The starting design was a 93-residue helical minibinder, modelled with its first and third helices lying against YbdF, an uncharacterized protein from Escherichia coli O157:H7.

Target sequence: MDKQSLHETAKRLALELPFVELCWPFGPEFDVFKIGGKIFMLSSELRGVPFINLKSDPQKSLLNQQIYPSIKPGYHMNKKHWISVYPGEEISEALLRDLINDSWNLVVDGLAKRDQKRVRPG

Starting design: GLDKLSPKEKEAYDAYRSKALTGLMQFQDAADDYSNPPNAGEIVAKYFEAMEKAQKELLAEAKKAEPSLAGVFDSMYDFIMKSSQKLLNSFLQ

The two are predicted to dock like this:
């Protein structure tokens, strides 16, 4: 995943998920993605380098950080539960989709049961 | 807009945004950790009160550091508190 494509690919993949709200409370260059009133993805930039913050299972997070150089502990986030995904050739769209879906599901798991049923129809 | 900020204004803006967002995410993570106890609403309400106090102090500090951005800081604060209140309300039936 090159740096020109990261944010737009992540945005497209996130918006494929049910009931995702996208907003810009911190300006047009800082995408905030919410589900059930909670944040599950943030698009940001550090010194011209784009990245994505996502919630991750702590054990899966540690494994991914060992396998993928472009996956790091969450920048300005709780590093136990959050990762930062940077541009890198090893970051495929399929991997990014899995990470985004995982974040959405982890955040939904923390919602009240009625809200989980509302956003996970079927 | 935000593209027109001086370097000093940009620094103050980024500092407040980072600290305020970190506080919101700490509250969200704490609320997630307490999803099942019988008194989850009371526990989350105590975390909310602590977070609200911290956010008011951050807002005051930001306005003191860069008064020209007071309205911008108010808008960010309102987003943080609206998001936090919505989250707290999900624990109150």

Along helix 1, Y13, R17 and L21 gathered around target F26, S18 and T22 hydrogen-bonded to target H76, and M25 lay against target I39, M77 and W82. Q28 bonded to the backbone of target I39, D29 bonded to target W82, and D32 formed salt bridges with target K38 and K55. From helix 3, M76 and F79 met target F26, while K86 and L87 rested on target G37 and K38, respectively. Residues not marked as the target's belong to the binder. All structures and binding changes came from computational prediction rather than measurement.

The first candidate combined R17K, L21I, Q28F and E66M. R17 and L21 had touched target F26 and F30, and Q28 target K38 and I39; E66 lay in a loop without lasting contacts. Relative to the start, predicted affinity fell. The binder shifted, with K17 pairing with target E29, I21 meeting target F30 and H76, and F28 reaching target P25 and F26. Losing glutamine's backbone hydrogen bond may have released the original pose.

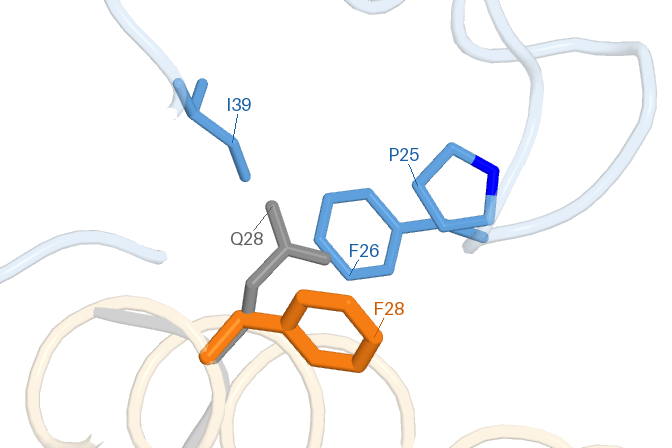
Q28F near target P25, F26 and I39, with the old side chain gray, the new one orange and target residues blue. Only one of the repeated predictions is pictured each time, with dashes for its possible hydrogen bonds; a bond that most other predictions lack is treated as absent in the text.

Next came Q28D, L87E and S90H. Q28 and L87 had both leaned on target K38, while S90 grazed target A112 and D115. Binding was expected to weaken greatly. No reliable pose emerged to explain why, although acids placed near the target lysine were evidently not enough to secure the interface.

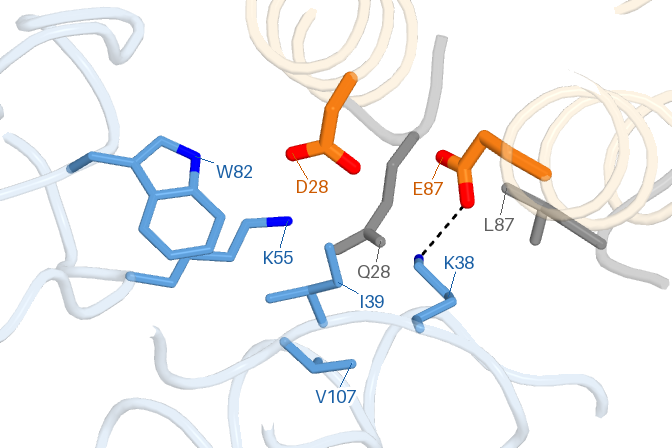
Q28D and L87E with target K38, I39, K55, W82 and V107.

R17Y, M25Y and Q93W altered the arginine beside target F26, the methionine against target I39, M77 and W82, and the terminal residue brushing target R114. This binder was predicted to bind far less avidly than the start and could not be placed with confidence. A rigid tyrosine may have fitted poorly where flexible methionine had sat.

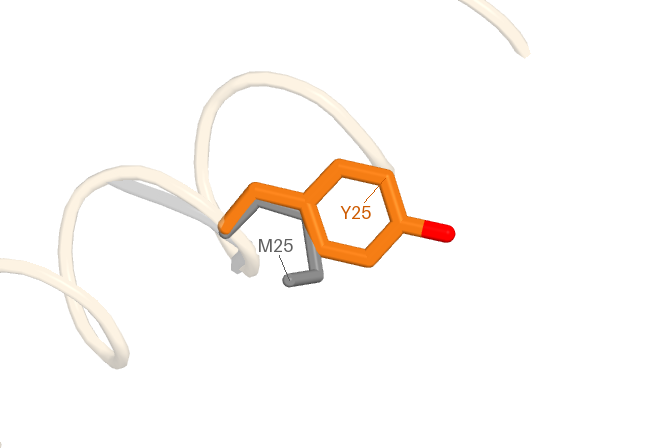
M25Y, with no target residue close enough to draw.

R17K was then combined with S18D and F79K. S18 had bonded to target H76, and F79 had covered target C23, P25 and F26. Grafting these onto the start loosened its modelled grip. In a different pose, K17 paired with target E29, D18 bonded to target Y75, and K79 found no stable partner, suggesting that lysine could not replace a ring on that nonpolar patch.

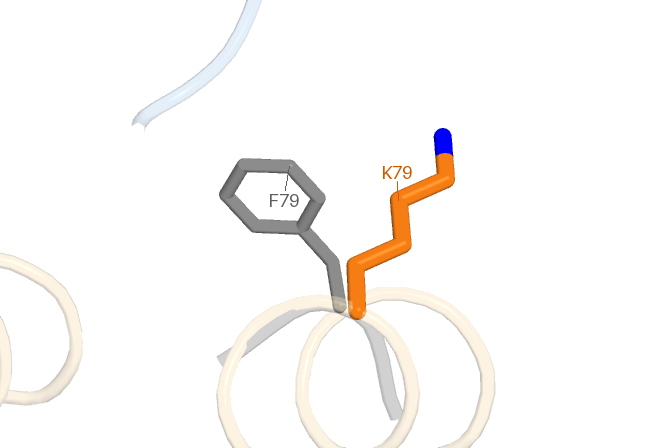
F79K, with no target residue within drawing range.

Another candidate joined K8E, outside the interface, to L21I and Q28F. L21 had contacted target F26, F30 and L42, and Q28 target K38 and I39. Against the starting baseline, computed affinity dropped. The pose again moved, bringing I21 to target H76 and F28 to target P25 and F26. The recurrence implicated this shared pair without separating its members.

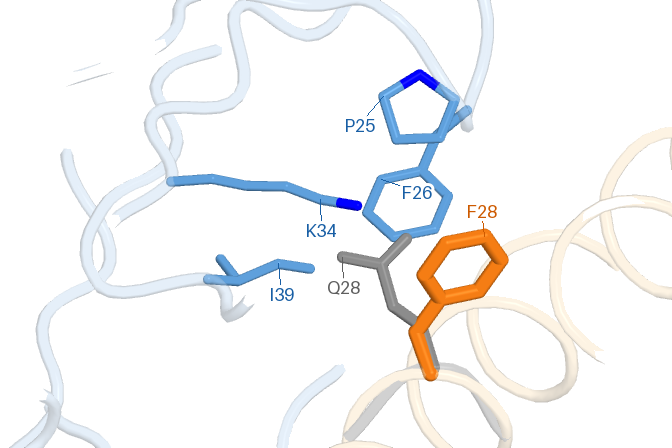
Q28F beside target P25, F26, K34 and I39.

R17K and M76V changed residues that both touched target F26. The expectation was that binding would stay about the same. Both replacements kept that contact, and L2 picked up target F30 as position 17 lost it. R17K alone therefore seemed unlikely to explain the earlier losses. The start remained the running best.

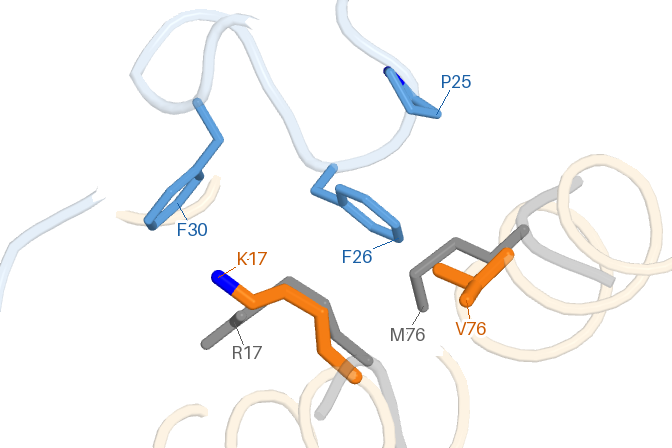
R17K and M76V with target P25, F26 and F30.

E42K and N89D, at positions without lasting contacts, accompanied F79Y, on the ring covering target C23, P25 and F26. This binder was predicted to bind more avidly and became the running best. Y79 preserved the packing and added a hydrogen bond to target K34. Its hydroxyl was a plausible source of the gain, though it was not tested alone.

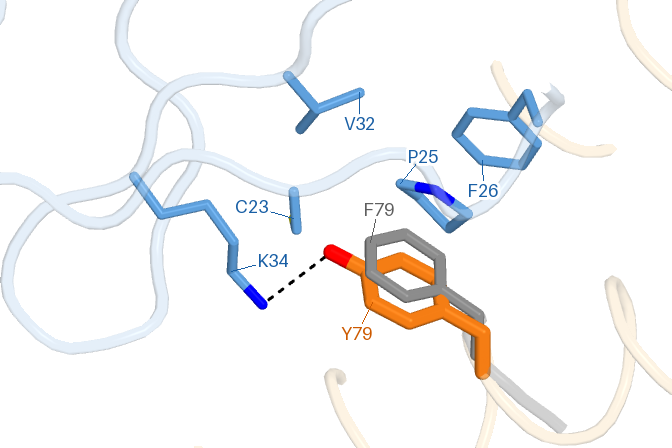
F79Y among target C23, P25, F26, V32 and K34.

Q28W was paired with the reversion Y79F, replacing the side chains that bonded to target I39 and K34. Introducing them greatly loosened the modelled grip. The binder repositioned, with W28 against target P25, F26, K34 and I39, and F79 against target F26 and G27. Like phenylalanine before it, tryptophan at position 28 may have competed for the patch occupied by residue 79.

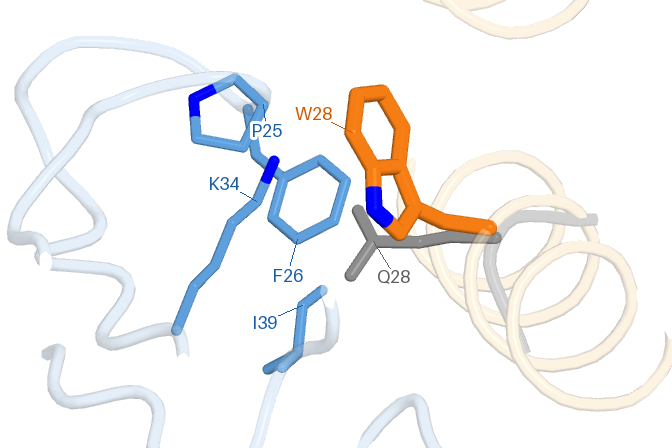
Q28W with target P25, F26, K34 and I39.

Y13L and F91Y followed. Y13 had bonded to the backbone of target F26, and F91 had only skimmed target G110. Predicted affinity rose slightly over the running best, and both were kept. Y91 hydrogen-bonded to target K38 and the backbone of target G110. L13 made no lasting contact, but R17 took over the bond to target F26 and paired with target E29, perhaps compensating.

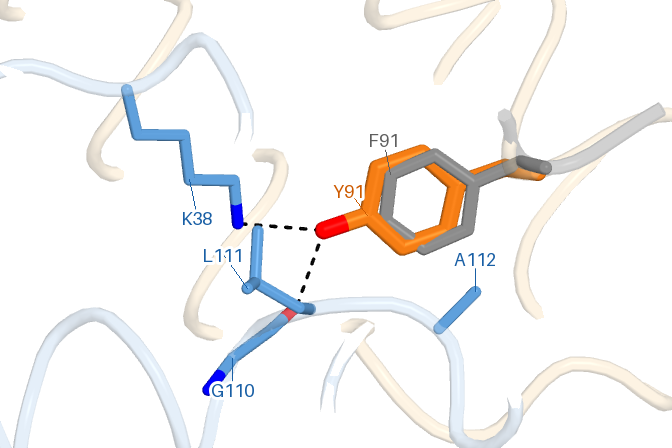
F91Y beside target K38, G110, L111 and A112.

The next candidate carried L2F, Q28W, D29N and M76S. L2 had brushed target G27 and P28, Q28 and D29 had bonded to target I39 and W82, and M76 had touched target F26. Much weaker binding was expected, and no dependable pose was found. An aromatic residue at position 28 was again suspect, but the cause remained unresolved.

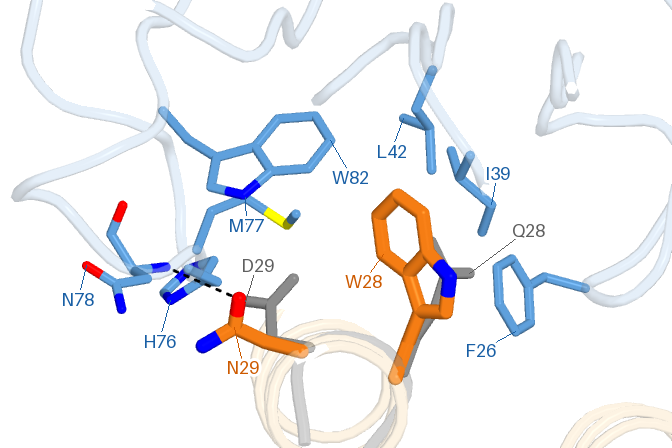
Q28W and D29N with target F26, I39, L42, H76, M77, N78 and W82.

Y47K, D78N and Q85K changed noncontacting positions, while L87I changed a residue resting on target K38. The resulting binder was predicted to bind slightly more avidly and became the running best. I87 kept its contact, D29 settled against target W82, and D32 shifted its packing from target K38 to target G110. These small adjustments singled out no substitution.

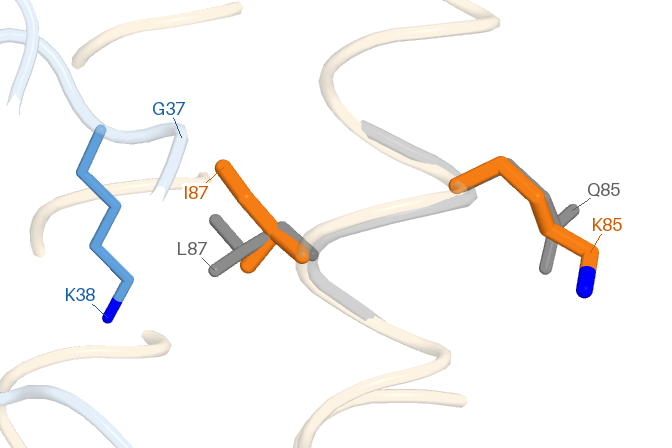
L87I and Q85K near target G37 and K38.

R17K was next tried with D29G. R17 had engaged target F26, E29 and F30, and D29 target W82. Adding the pair sharply loosened the computed grip. K17 retained only target F26, G29 lost contact, and the bonds from S18 and T22 to target H76 disappeared. Glycine, which lacks a side chain and destabilizes helices, was the likelier cause, although R17 may have mattered more once Y13 was gone.

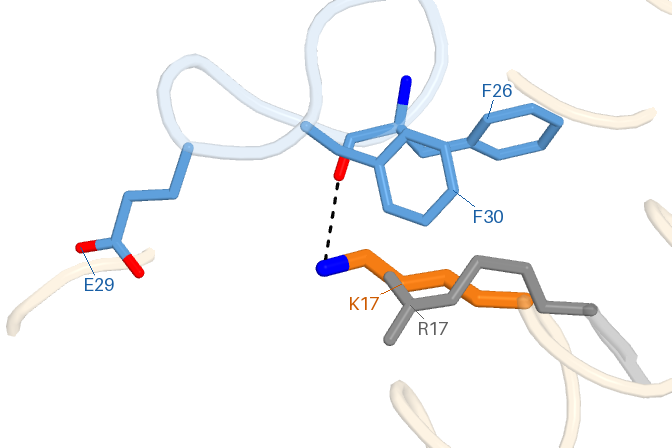
R17K with target F26, E29 and F30.

P37D in a loop, E52K in helix 2 and K86E in helix 3 replaced residues with no persistent target contact in the running best. Against that baseline, predicted affinity increased, and all three were carried forward. The new residues made no persistent contact either, so direct interactions did not explain the gain.

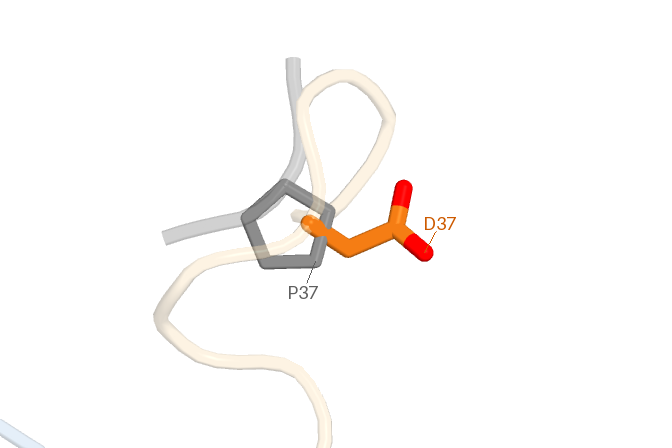
P37D, with no target residue near enough to show.

R17K, M25I and Q28F altered helix 1 where it met target F26, target I39, M77 and W82, and target K38 and I39, respectively. Binding was expected to be much weaker. In a changed pose, K17 paired with target E29, I25 moved toward target F26, F30 and L42, and F28 touched only target F26. Losing the hold on target I39 probably contributed.

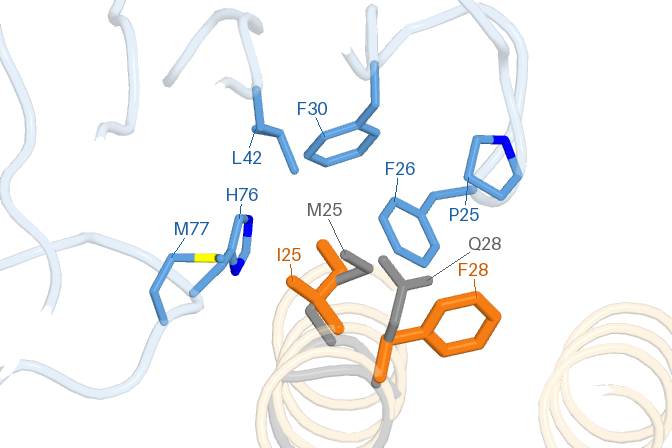
M25I and Q28F with target P25, F26, F30, L42, H76 and M77.

S18G, M76I, E86A and Y91F were made together. S18 had touched target H76, M76 target F26, and Y91 target K38 and G110; E86 had no regular partner. This binder was predicted to bind about as avidly as the running best and was not adopted. I76 still met target F26, G18 only grazed target H76, and F91 disengaged. New contacts, including a bond from D33 to target H81, may have offset the losses.

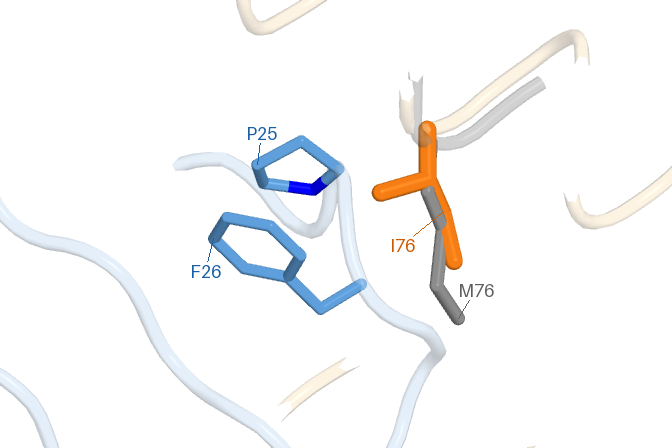
M76I beside target P25 and F26.

Another set comprised T22Q, D32M, M76V and I87T. T22 had bonded to the backbone of target H76, D32 had bridged target K38 and K55, and M76 and I87 had touched target F26 and K38. Grafting these on greatly loosened the modelled grip. All the replacements still made contact, but the backbone bond, the bridges and the bond from Y79 to target K34 were lost, that lysine pairing with E86 instead. Removing the acid between the target lysines was plausibly a major cost.

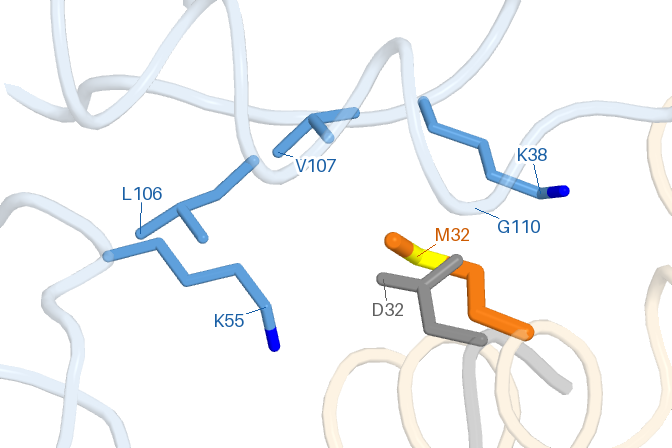
D32M among target K38, K55, L106, V107 and G110.

S18H and Y91S replaced the serine against target H76 and the tyrosine bonded to target K38 and G110. Computed affinity stayed near baseline, and neither was kept. H18 added a hydrogen bond to target H76 and D33 one to target H81, whereas S91 fell out of contact and L21 left target F30. Gains and losses may have balanced.

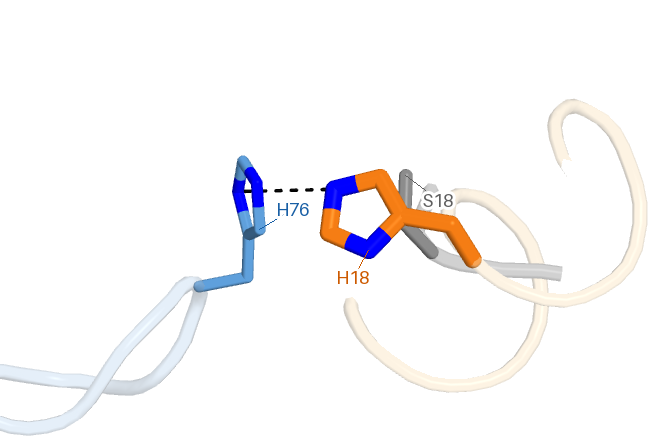
S18H next to target H76.

T22N, D33S and M76W changed residues that had bonded to target H76, brushed target H81 and leaned on target F26, respectively. Binding was expected to be essentially unchanged, and the running best was retained. N22 preserved the backbone bond and W76 the packing, which apparently sufficed although S33 made no contact and R17 lost its bond to target F26.

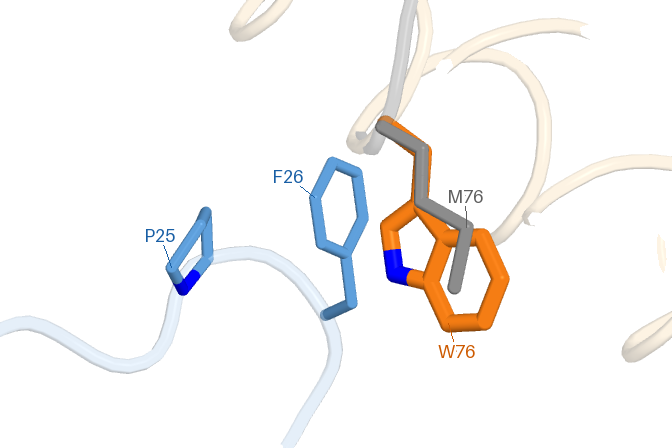
M76W beside target P25 and F26.

The best design overall carried Y13L, P37D, E42K, Y47K, E52K, D78N, F79Y, Q85K, K86E, L87I, N89D and F91Y. It was predicted to bind far better than the start, through a confidently modelled interface.

Final design: GLDKLSPKEKEALDAYRSKALTGLMQFQDAADDYSNDPNAGKIVAKKFEAMKKAQKELLAEAKKAEPSLAGVFDSMYNYIMKSSKEILDSYLQ

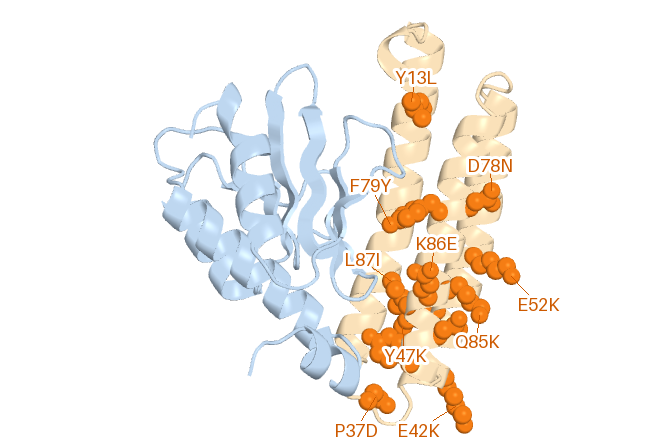
The final complex, with the target pale blue, the binder pale orange and side chains differing from the start as orange spheres.

Overall, the predictions favored nonpolar packing held in register by polar contacts. On helix 1, this meant L21 against target F26 and F30, flexible M25 against target I39, M77 and W82, and Q28 bonded to the backbone of target I39. It also meant acids at positions 29 and 32 facing target W82, K55 and K38, and threonine or asparagine at position 22 for the backbone of target H76. Arginine was the safer choice at position 17.

On helix 3, the favored residue at position 79 was tyrosine, covering target P25 and F26 while reaching target K34. Position 76 accepted varied hydrophobic side chains, position 87 suited leucine or isoleucine, and positions 18 and 91 were permissive. Although substitutions were always assessed in combination, the predictions argued most consistently against aromatic residues at position 28, and more tentatively against replacing M25, removing either acid at positions 29 and 32, or placing lysine at position 79.